# Mutating a nanobody against a CoA-binding protein

The target is a CoA-binding protein from Bacteroidota: MEKTTLVLGASPKPDRFAYKAVRSLQRRSIPVIAIGRKDYDLEGIKIRKGKPGDIGPVHTVTLFLNPKNQEEYYDYILSLEPARIIFNPGTWNPAFAEIASKQGIQIVNDCMLIMLNNGKF

The starting nanobody, numbered sequentially along its chain: EVQLVESGGGLVQPGGSLRLSCAASGVTSRGYLMGWFRQAPGKGREFVATHIYKNGIERTNYADSVKGRFTISRDNAGNSVYLQMNSLRAEDTAVYYCLFLYRDPSGPYPIRLYWGQGTQVTVSS

Structure prediction before any mutation:
């Protein structure tokens, strides 16, 4: 089953972990959708702003937003009905994790880059 | 417009009881997940209890800290959820928020999460 991954909180800056996450997924030919603060489409990185409704099925949502900034995305994320949400370091949100888990969504509190390198993604 | 209104909070002595109510208005369907979270000063929102109704099956879940003392229930005729809180302790002092999750195929997002405004519960001598 394809693990189409939404990177929420994506950045065009190469020194940011969210940027590295997009590149790591691309190198592994895992389909990636990146959403961030502004539209960006340069050098093989495409980031969409807002909450686009045309992104198709999403298996994994990986968060690069702190808990406060996650709040505006709760309805969006839940409505995607992903199989999994990954809370990267600095993004852990126990209240949202509990709500999502009751929806049947797998909750992962871990660094996705380490998971990709270790074969645990 | 969907609104959730909590009631039933107040000041109570340790060992006492309170019953919280939450009514959802403006909804187009029954909620399939309803529940309660709480927030003590300086802390994040903490899970208390959920009631799930899916495919005719009802399930309840409780935080370990409230098991055996709190009971969640819902009004199947309306979109109301209740929390019976017995044997209250000082650590139960918090603002209690109800939440309501339902499918709304007519809105911009087919799954919607709503929080109430909160009701204060204070357990003190």
């Amino acid at each position: 089953m394809e693990k189409t991954t939404l990177v929420l909180g994506a950045s065009p800056k190469p020194d940011r972990f969210a940027y590295k996450a997009v590149r790591s997924l691309q190198r592994r030919s895992i389909p990636v959708i990146a959403i961030g603060r502004k539209d960006y489409d340069l050098e093989g990185i495409k980031i969409r702003k807002g909450k686009p409704g045309d992104i198709g099925p999403v298996h994994t949502v990986t968060l690069f937003l702190n808990p406060k900034n996650q709040e505006e995305y709760y309805d969006y994320i839940l409505s995607l009905e992903p199989a999994r949400i990954i809370f990267n370091p600095g993004t852990w949100n126990p209240a949202f994790a509990e709500i999502a888990s009751k929806q049947g969504i797998q909750i992962v509190n871990d660094c996705m880059l380490i998971m990709l390198n270790n074969g645990k993604f | 417009e969907v609104q959730l209104v909590e009631s039933g909070g107040g000041l109570v002595q340790p060992g006492g009881s309170l019953r919280l109510s939450c009514a959802a208005s403006g909804v187009t369907s029954r909620g399939y997940l309803m529940g309660w979270f709480r927030q003590a000063p300086g802390k994040g929102r903490e899970f208390v209890a959920t009631h799930i109704y899916k495919n005719g099956i009802e399930r309840t879940n409780y935080a370990d800290s409230v098991k055996g003392r709190f009971t969640i229930s819902r009004d199947n005729a309306g979109n109301s959820v209740y929390l019976q809180m017995n044997s209250l302790r000082a650590e139960d002092t918090a603002v209690y928020y109800c939440l309501f999750l339902y499918r709304d195929p007519s809105g911009p997002y087919p799954i919607r999460l709503y929080w109430g405004q909160g009701t204060q519960v204070t357990v003190s001598s």

All structures and binding outcomes here are computed, not measured.

## Round 1: L to F at position 99, Y to F at 109, P to I at 110

Put simply, these CDR3 mutations are predicted to make the binder stick far less tightly. In the parent sequence, L99 rests against target I99, Y109 against target D75 and Y76, and P110 against target S79. The variant has no reliable placement, and we cannot single out a cause.

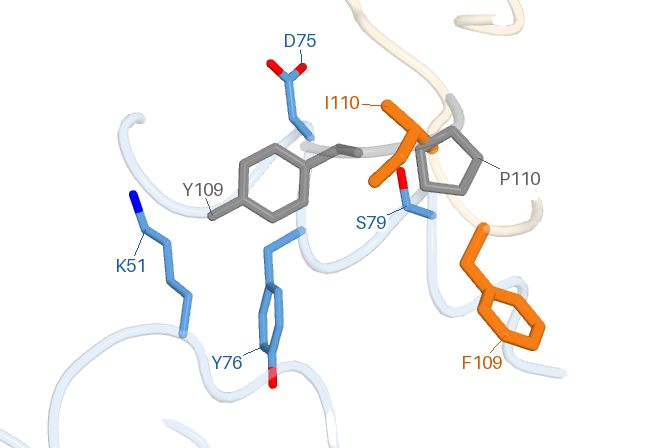
Y to F at 109 and P to I at 110, overlaid on the parent's pose, with old side chains gray, new ones orange and target K51, D75, Y76 and S79 blue. Here and below, any dashes link polar atoms that lie close in one sampled model; only those that persist from model to model count as bonds in the text.

## Round 2: I to M at position 111

This mutation is worth a look, because it severely impairs predicted binding. Binder I111 nestles against target L78, S79 and E81, and its backbone hydrogen-bonds to S79. Methionine leaves the pose uncertain, so its flexible chain may brace this spot less well than branched isoleucine.

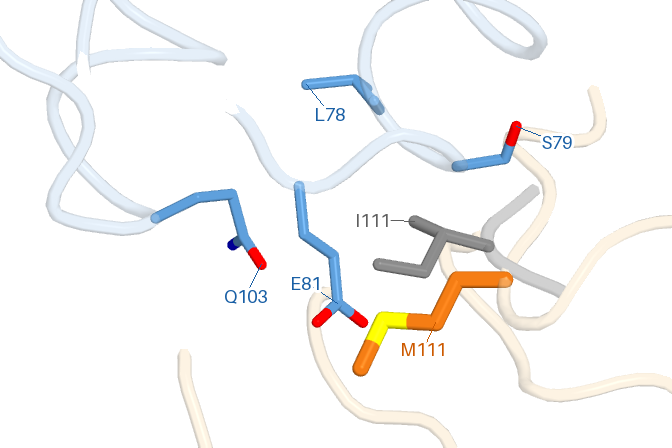
I to M at 111, beside target L78, S79, E81 and Q103.

## Round 3: Y to L at position 32

When this CDR1 mutation is modeled, the complex is stabilized. Binder Y32 lies against target Q103 and hydrogen-bonds to it, whereas leucine only grazes it. Binder I111 also stops packing against target S79. Lost contacts do not explain a gain, but evidently that hydrogen bond is dispensable. L32 joins the parent sequence.

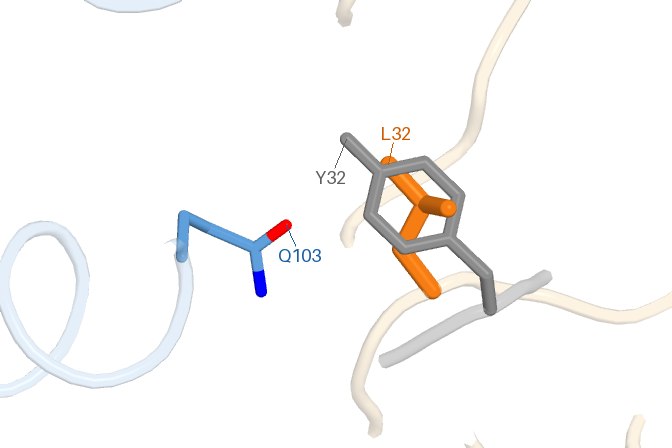
Y to L at 32, beside target Q103.

## Round 4: Y to Q at position 109, L to D at 113

This pair is predicted to loosen the binder's hold greatly, and no dependable pose emerges. Glutamine removes the ring that lies on target D75 and Y76. Binder L113 touches target Y74 and I99 and hydrogen-bonds to D75 through its backbone. Aspartate would put a charge among hydrophobic groups and near another acid, a plausible cost, though neither mutation is tested alone.

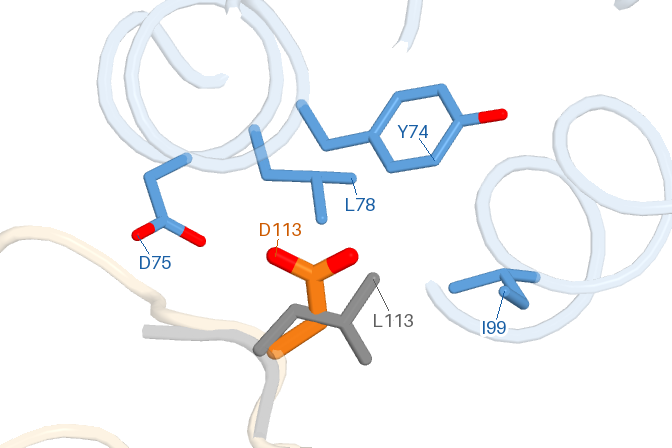
L to D at 113, overlaid on the parent's pose, with target Y74, D75, L78 and I99.

## Round 5: P to R at positions 108 and 110

These mutations deserve attention because they improve predicted binding. Binder P108 has no lasting contact, and R108 just brushes target K51. Where P110 simply leans on target S79, R110 hydrogen-bonds to it, engaging the backbone of each, and forms a salt bridge with target E81. Unlike proline, arginine offers both a backbone NH and a positive charge, which probably suits this acidic edge. Both arginines are carried forward.

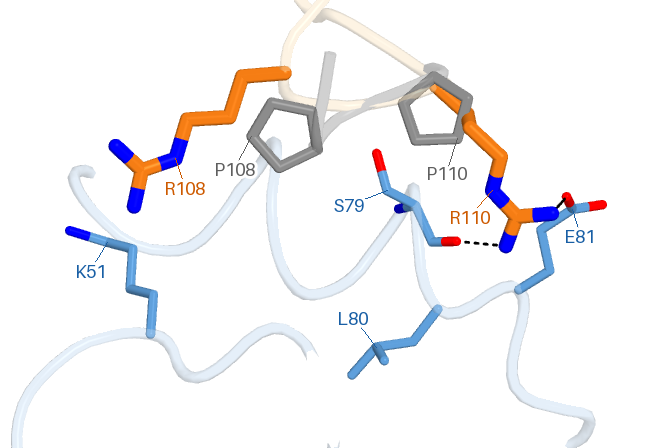
P to R at 108 and 110, with target K51, S79, L80 and E81.

## Round 6: M to A at position 34

Modeling this mutation strongly destabilizes the complex and leaves its arrangement unclear. Binder M34 makes no steady contact with the target. This residue usually points into a nanobody's core, so shortening it may unsettle CDR1.

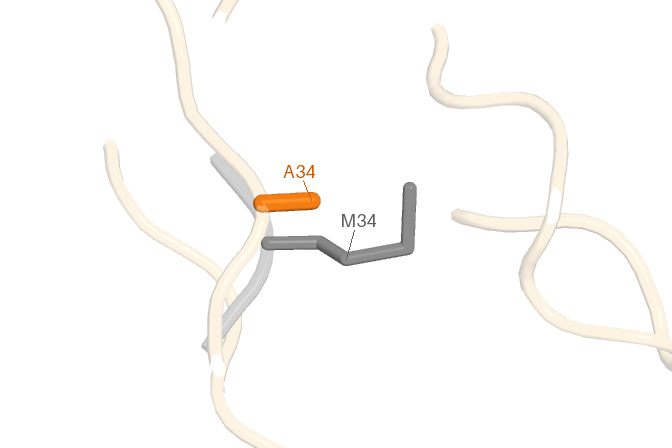
M to A at 34, with no target residue near enough to draw.

## Round 7: G to A at position 31, I to E at 57

In short, this pair is expected to make the binder stick much less tightly. Neither position holds the target before or after, although binder R112 stops packing against target D75. Alanine could restrict a CDR1 turn that glycine allows, but the contacts offer little explanation.

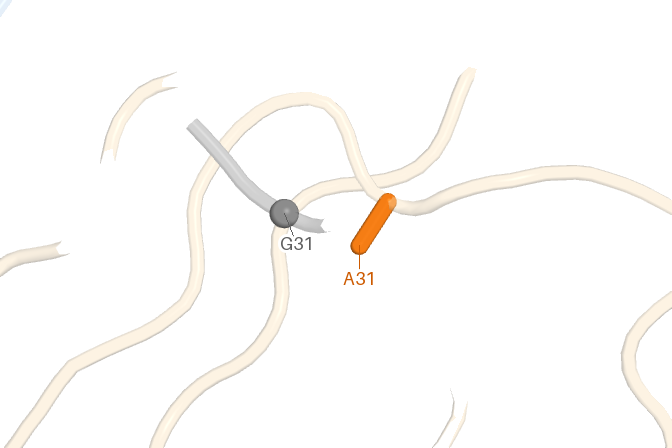
G to A at 31, with no target residue close enough to show.

## Round 8: I to G at position 52, N to G at 55, I to E at 57

These CDR2 mutations merit a look, because they strengthen predicted binding. G52 gives up isoleucine's contact with target K102, while positions 55 and 57 remain off the interface. Elsewhere, binder L33 gains target I99 and binder L113 gains target L78. A trimmer, more flexible CDR2 may let these leucines settle closer. All three mutations enter the parent sequence, and E57's presence suggests it is not solely responsible for round 7.

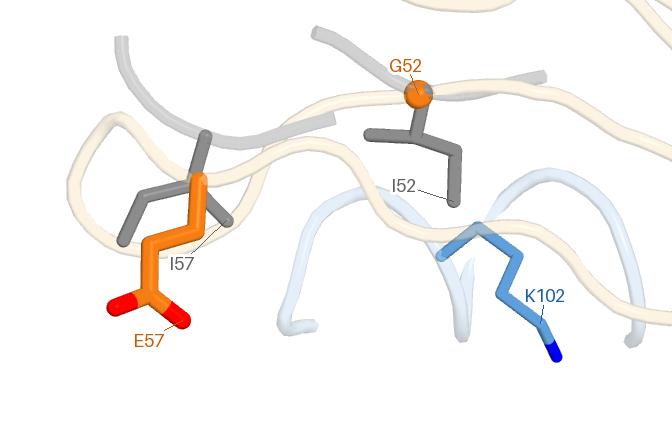
I to G at 52 and I to E at 57, with target K102.

## Round 9: L to I at position 33, G to T at 52, R to P at 110

When this trio is modeled, the complex is destabilized. Binder I33 keeps target I99 and K102 and adds Q103, which L32 now also presses against, and T52 reaches target K102. However, P110 trades arginine's hydrogen bonds and salt bridge for simple contact with target S79, and binder L113 loses target L78. The added contacts apparently fail to repay these losses.

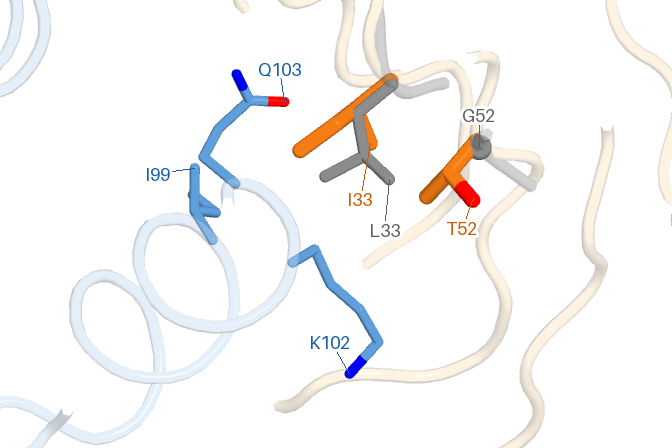
L to I at 33 and G to T at 52, with target I99, K102 and Q103.

## Round 10: L to R at position 32

Here the prediction is for a much weaker grip. Binder R32 hydrogen-bonds to target Q103, which leucine scarcely reaches, but binder L33 loses target I99 and L113 loses target L78. Tyrosine and arginine both make this bond and both fare worse than leucine, suggesting that a large polar residue here hinders seating.

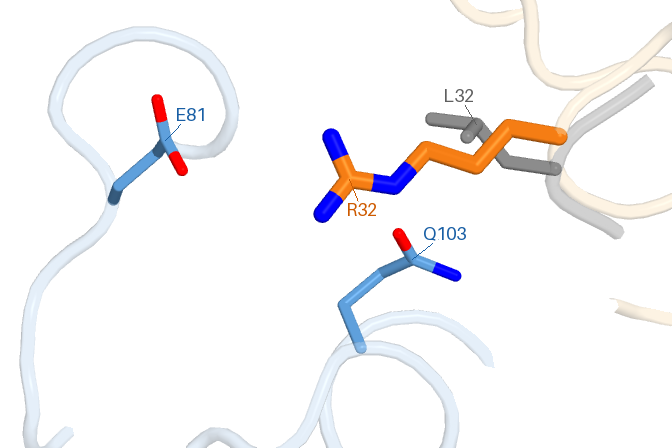
L to R at 32, with target E81 and Q103.

## Round 11: R to L at position 103

This mutation is instructive because it sharply impairs predicted binding. Binder R103 forms a salt bridge with target E81, while leucine finds no stable partner. The pose shifts, costing R108 a hydrogen bond it now makes to the backbone of target K51, and R112 its packing against target D75. The salt bridge probably helps anchor CDR3.

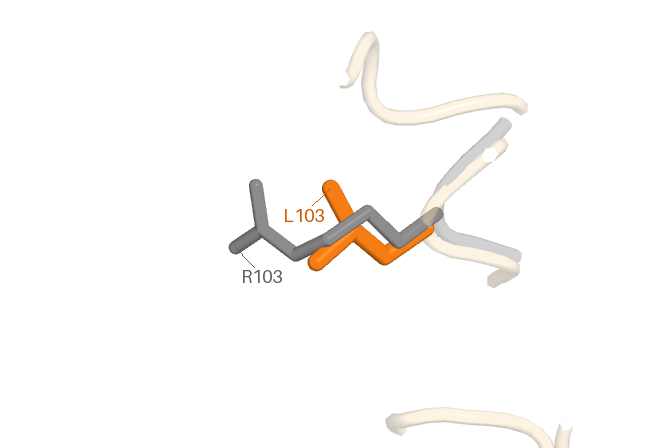
R to L at 103, with the parent overlaid on the new pose and no target residue near enough to draw.

## Round 12: L to I at position 33

Modeled alone, this mutation greatly destabilizes the complex. Binder L33 sits against target I99 and K102, but isoleucine yields no trustworthy pose. Branching next to the backbone may fit poorly here. The milder loss in round 9 suggests that the cost depends on the accompanying mutations.

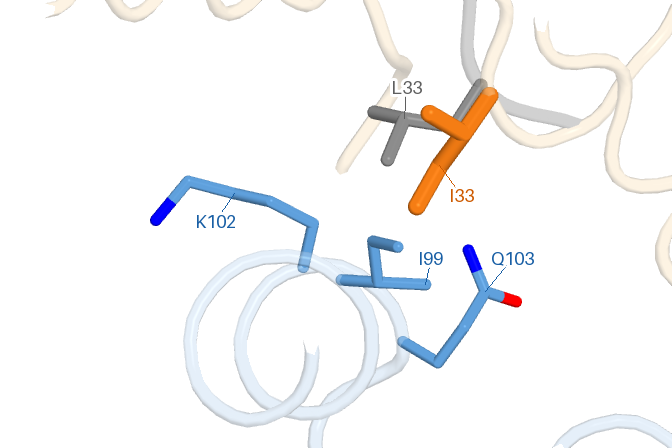
L to I at 33, with target I99, K102 and Q103.

## Round 13: L to M at position 33, I to Y at 111

Put simply, this pair is predicted to make the binder stick far less tightly. Binder M33 still touches target I99 and K102, and Y111 keeps target L78, E81 and the backbone hydrogen bond to S79. Yet binder R103 loses its salt bridge to target E81. The bulky tyrosine may crowd that pairing, though methionine could also contribute.

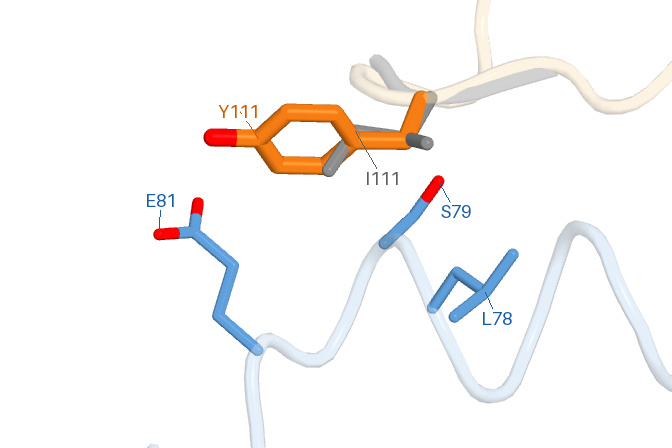
I to Y at 111, with target L78, S79 and E81.

## Round 14: T to W at position 50, R to Y at 112

This pair is worth examining because it badly impairs predicted binding, leaving no credible placement. Binder T50 only skims target K102, while R112 lies against target D75 and forms a salt bridge with it. Tryptophan may be too large, and tyrosine cannot supply the charge, so either could be responsible.

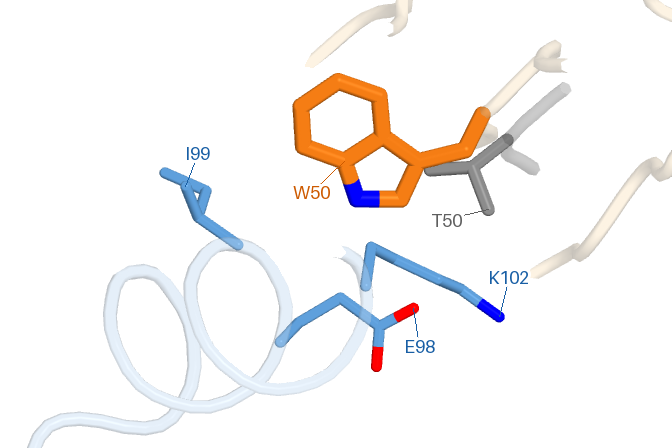
T to W at 50, with target E98, I99 and K102.

## Round 15: L to V at position 33

When this mutation is modeled, the complex is greatly destabilized and its pose becomes uncertain. Valine is shorter than binder L33, which spans target I99 and K102, and it branches next to the backbone as isoleucine does. Leucine's shape seems to matter beyond its hydrophobicity.

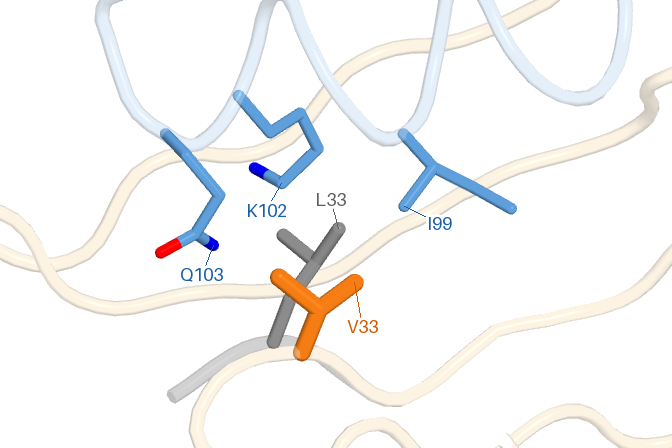
L to V at 33, with target I99, K102 and Q103.

## What this target wants from a binder

The best design comes from round 8 and carries L32, G52, G55, E57, R108 and R110. It is predicted to bind far better than the starting nanobody, through a confidently modeled interface.

Its sequence is: EVQLVESGGGLVQPGGSLRLSCAASGVTSRGLLMGWFRQAPGKGREFVATHGYKGGEERTNYADSVKGRFTISRDNAGNSVYLQMNSLRAEDTAVYYCLFLYRDPSGRYRIRLYWGQGTQVTVSS

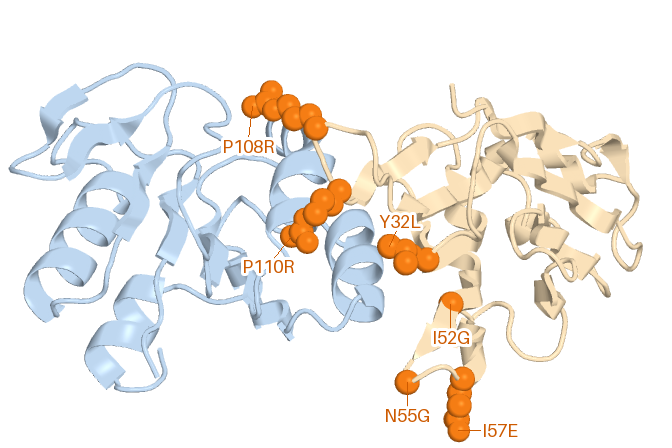
The final complex, with the target pale blue, the binder pale orange and side chains that differ from the start as orange spheres.

The predictions favor hydrophobic cover for the target's helix from A95 to Q103. Binder L33, F37, L99, L101, L113 and W115 gather around target I99, with F47 against target E98 and N61 against target K102. Along the target's helical stretch from Y74 to S79, binder Y109, I111 and L113 supply ring and aliphatic contacts, while the backbone at 110, 111 and 113 hydrogen-bonds to target S79 or D75.

Around this core, the predictions favor arginine: binder R103 and R110 pair with target E81, R112 pairs with target D75, and R108 reaches the backbone of target K51. They also favor leucine at binder positions 32 and 33, isoleucine at 111, methionine at 34 and, as a set, the CDR2 mutations with their two glycines.

They disfavor large polar residues at binder position 32, isoleucine or valine at 33, alanine at 34, methionine at 111 and loss of the charge at 103. Combined mutations also caution, less firmly, against an acid at 113, extra bulk at 50 or 111, and replacing R110 or R112.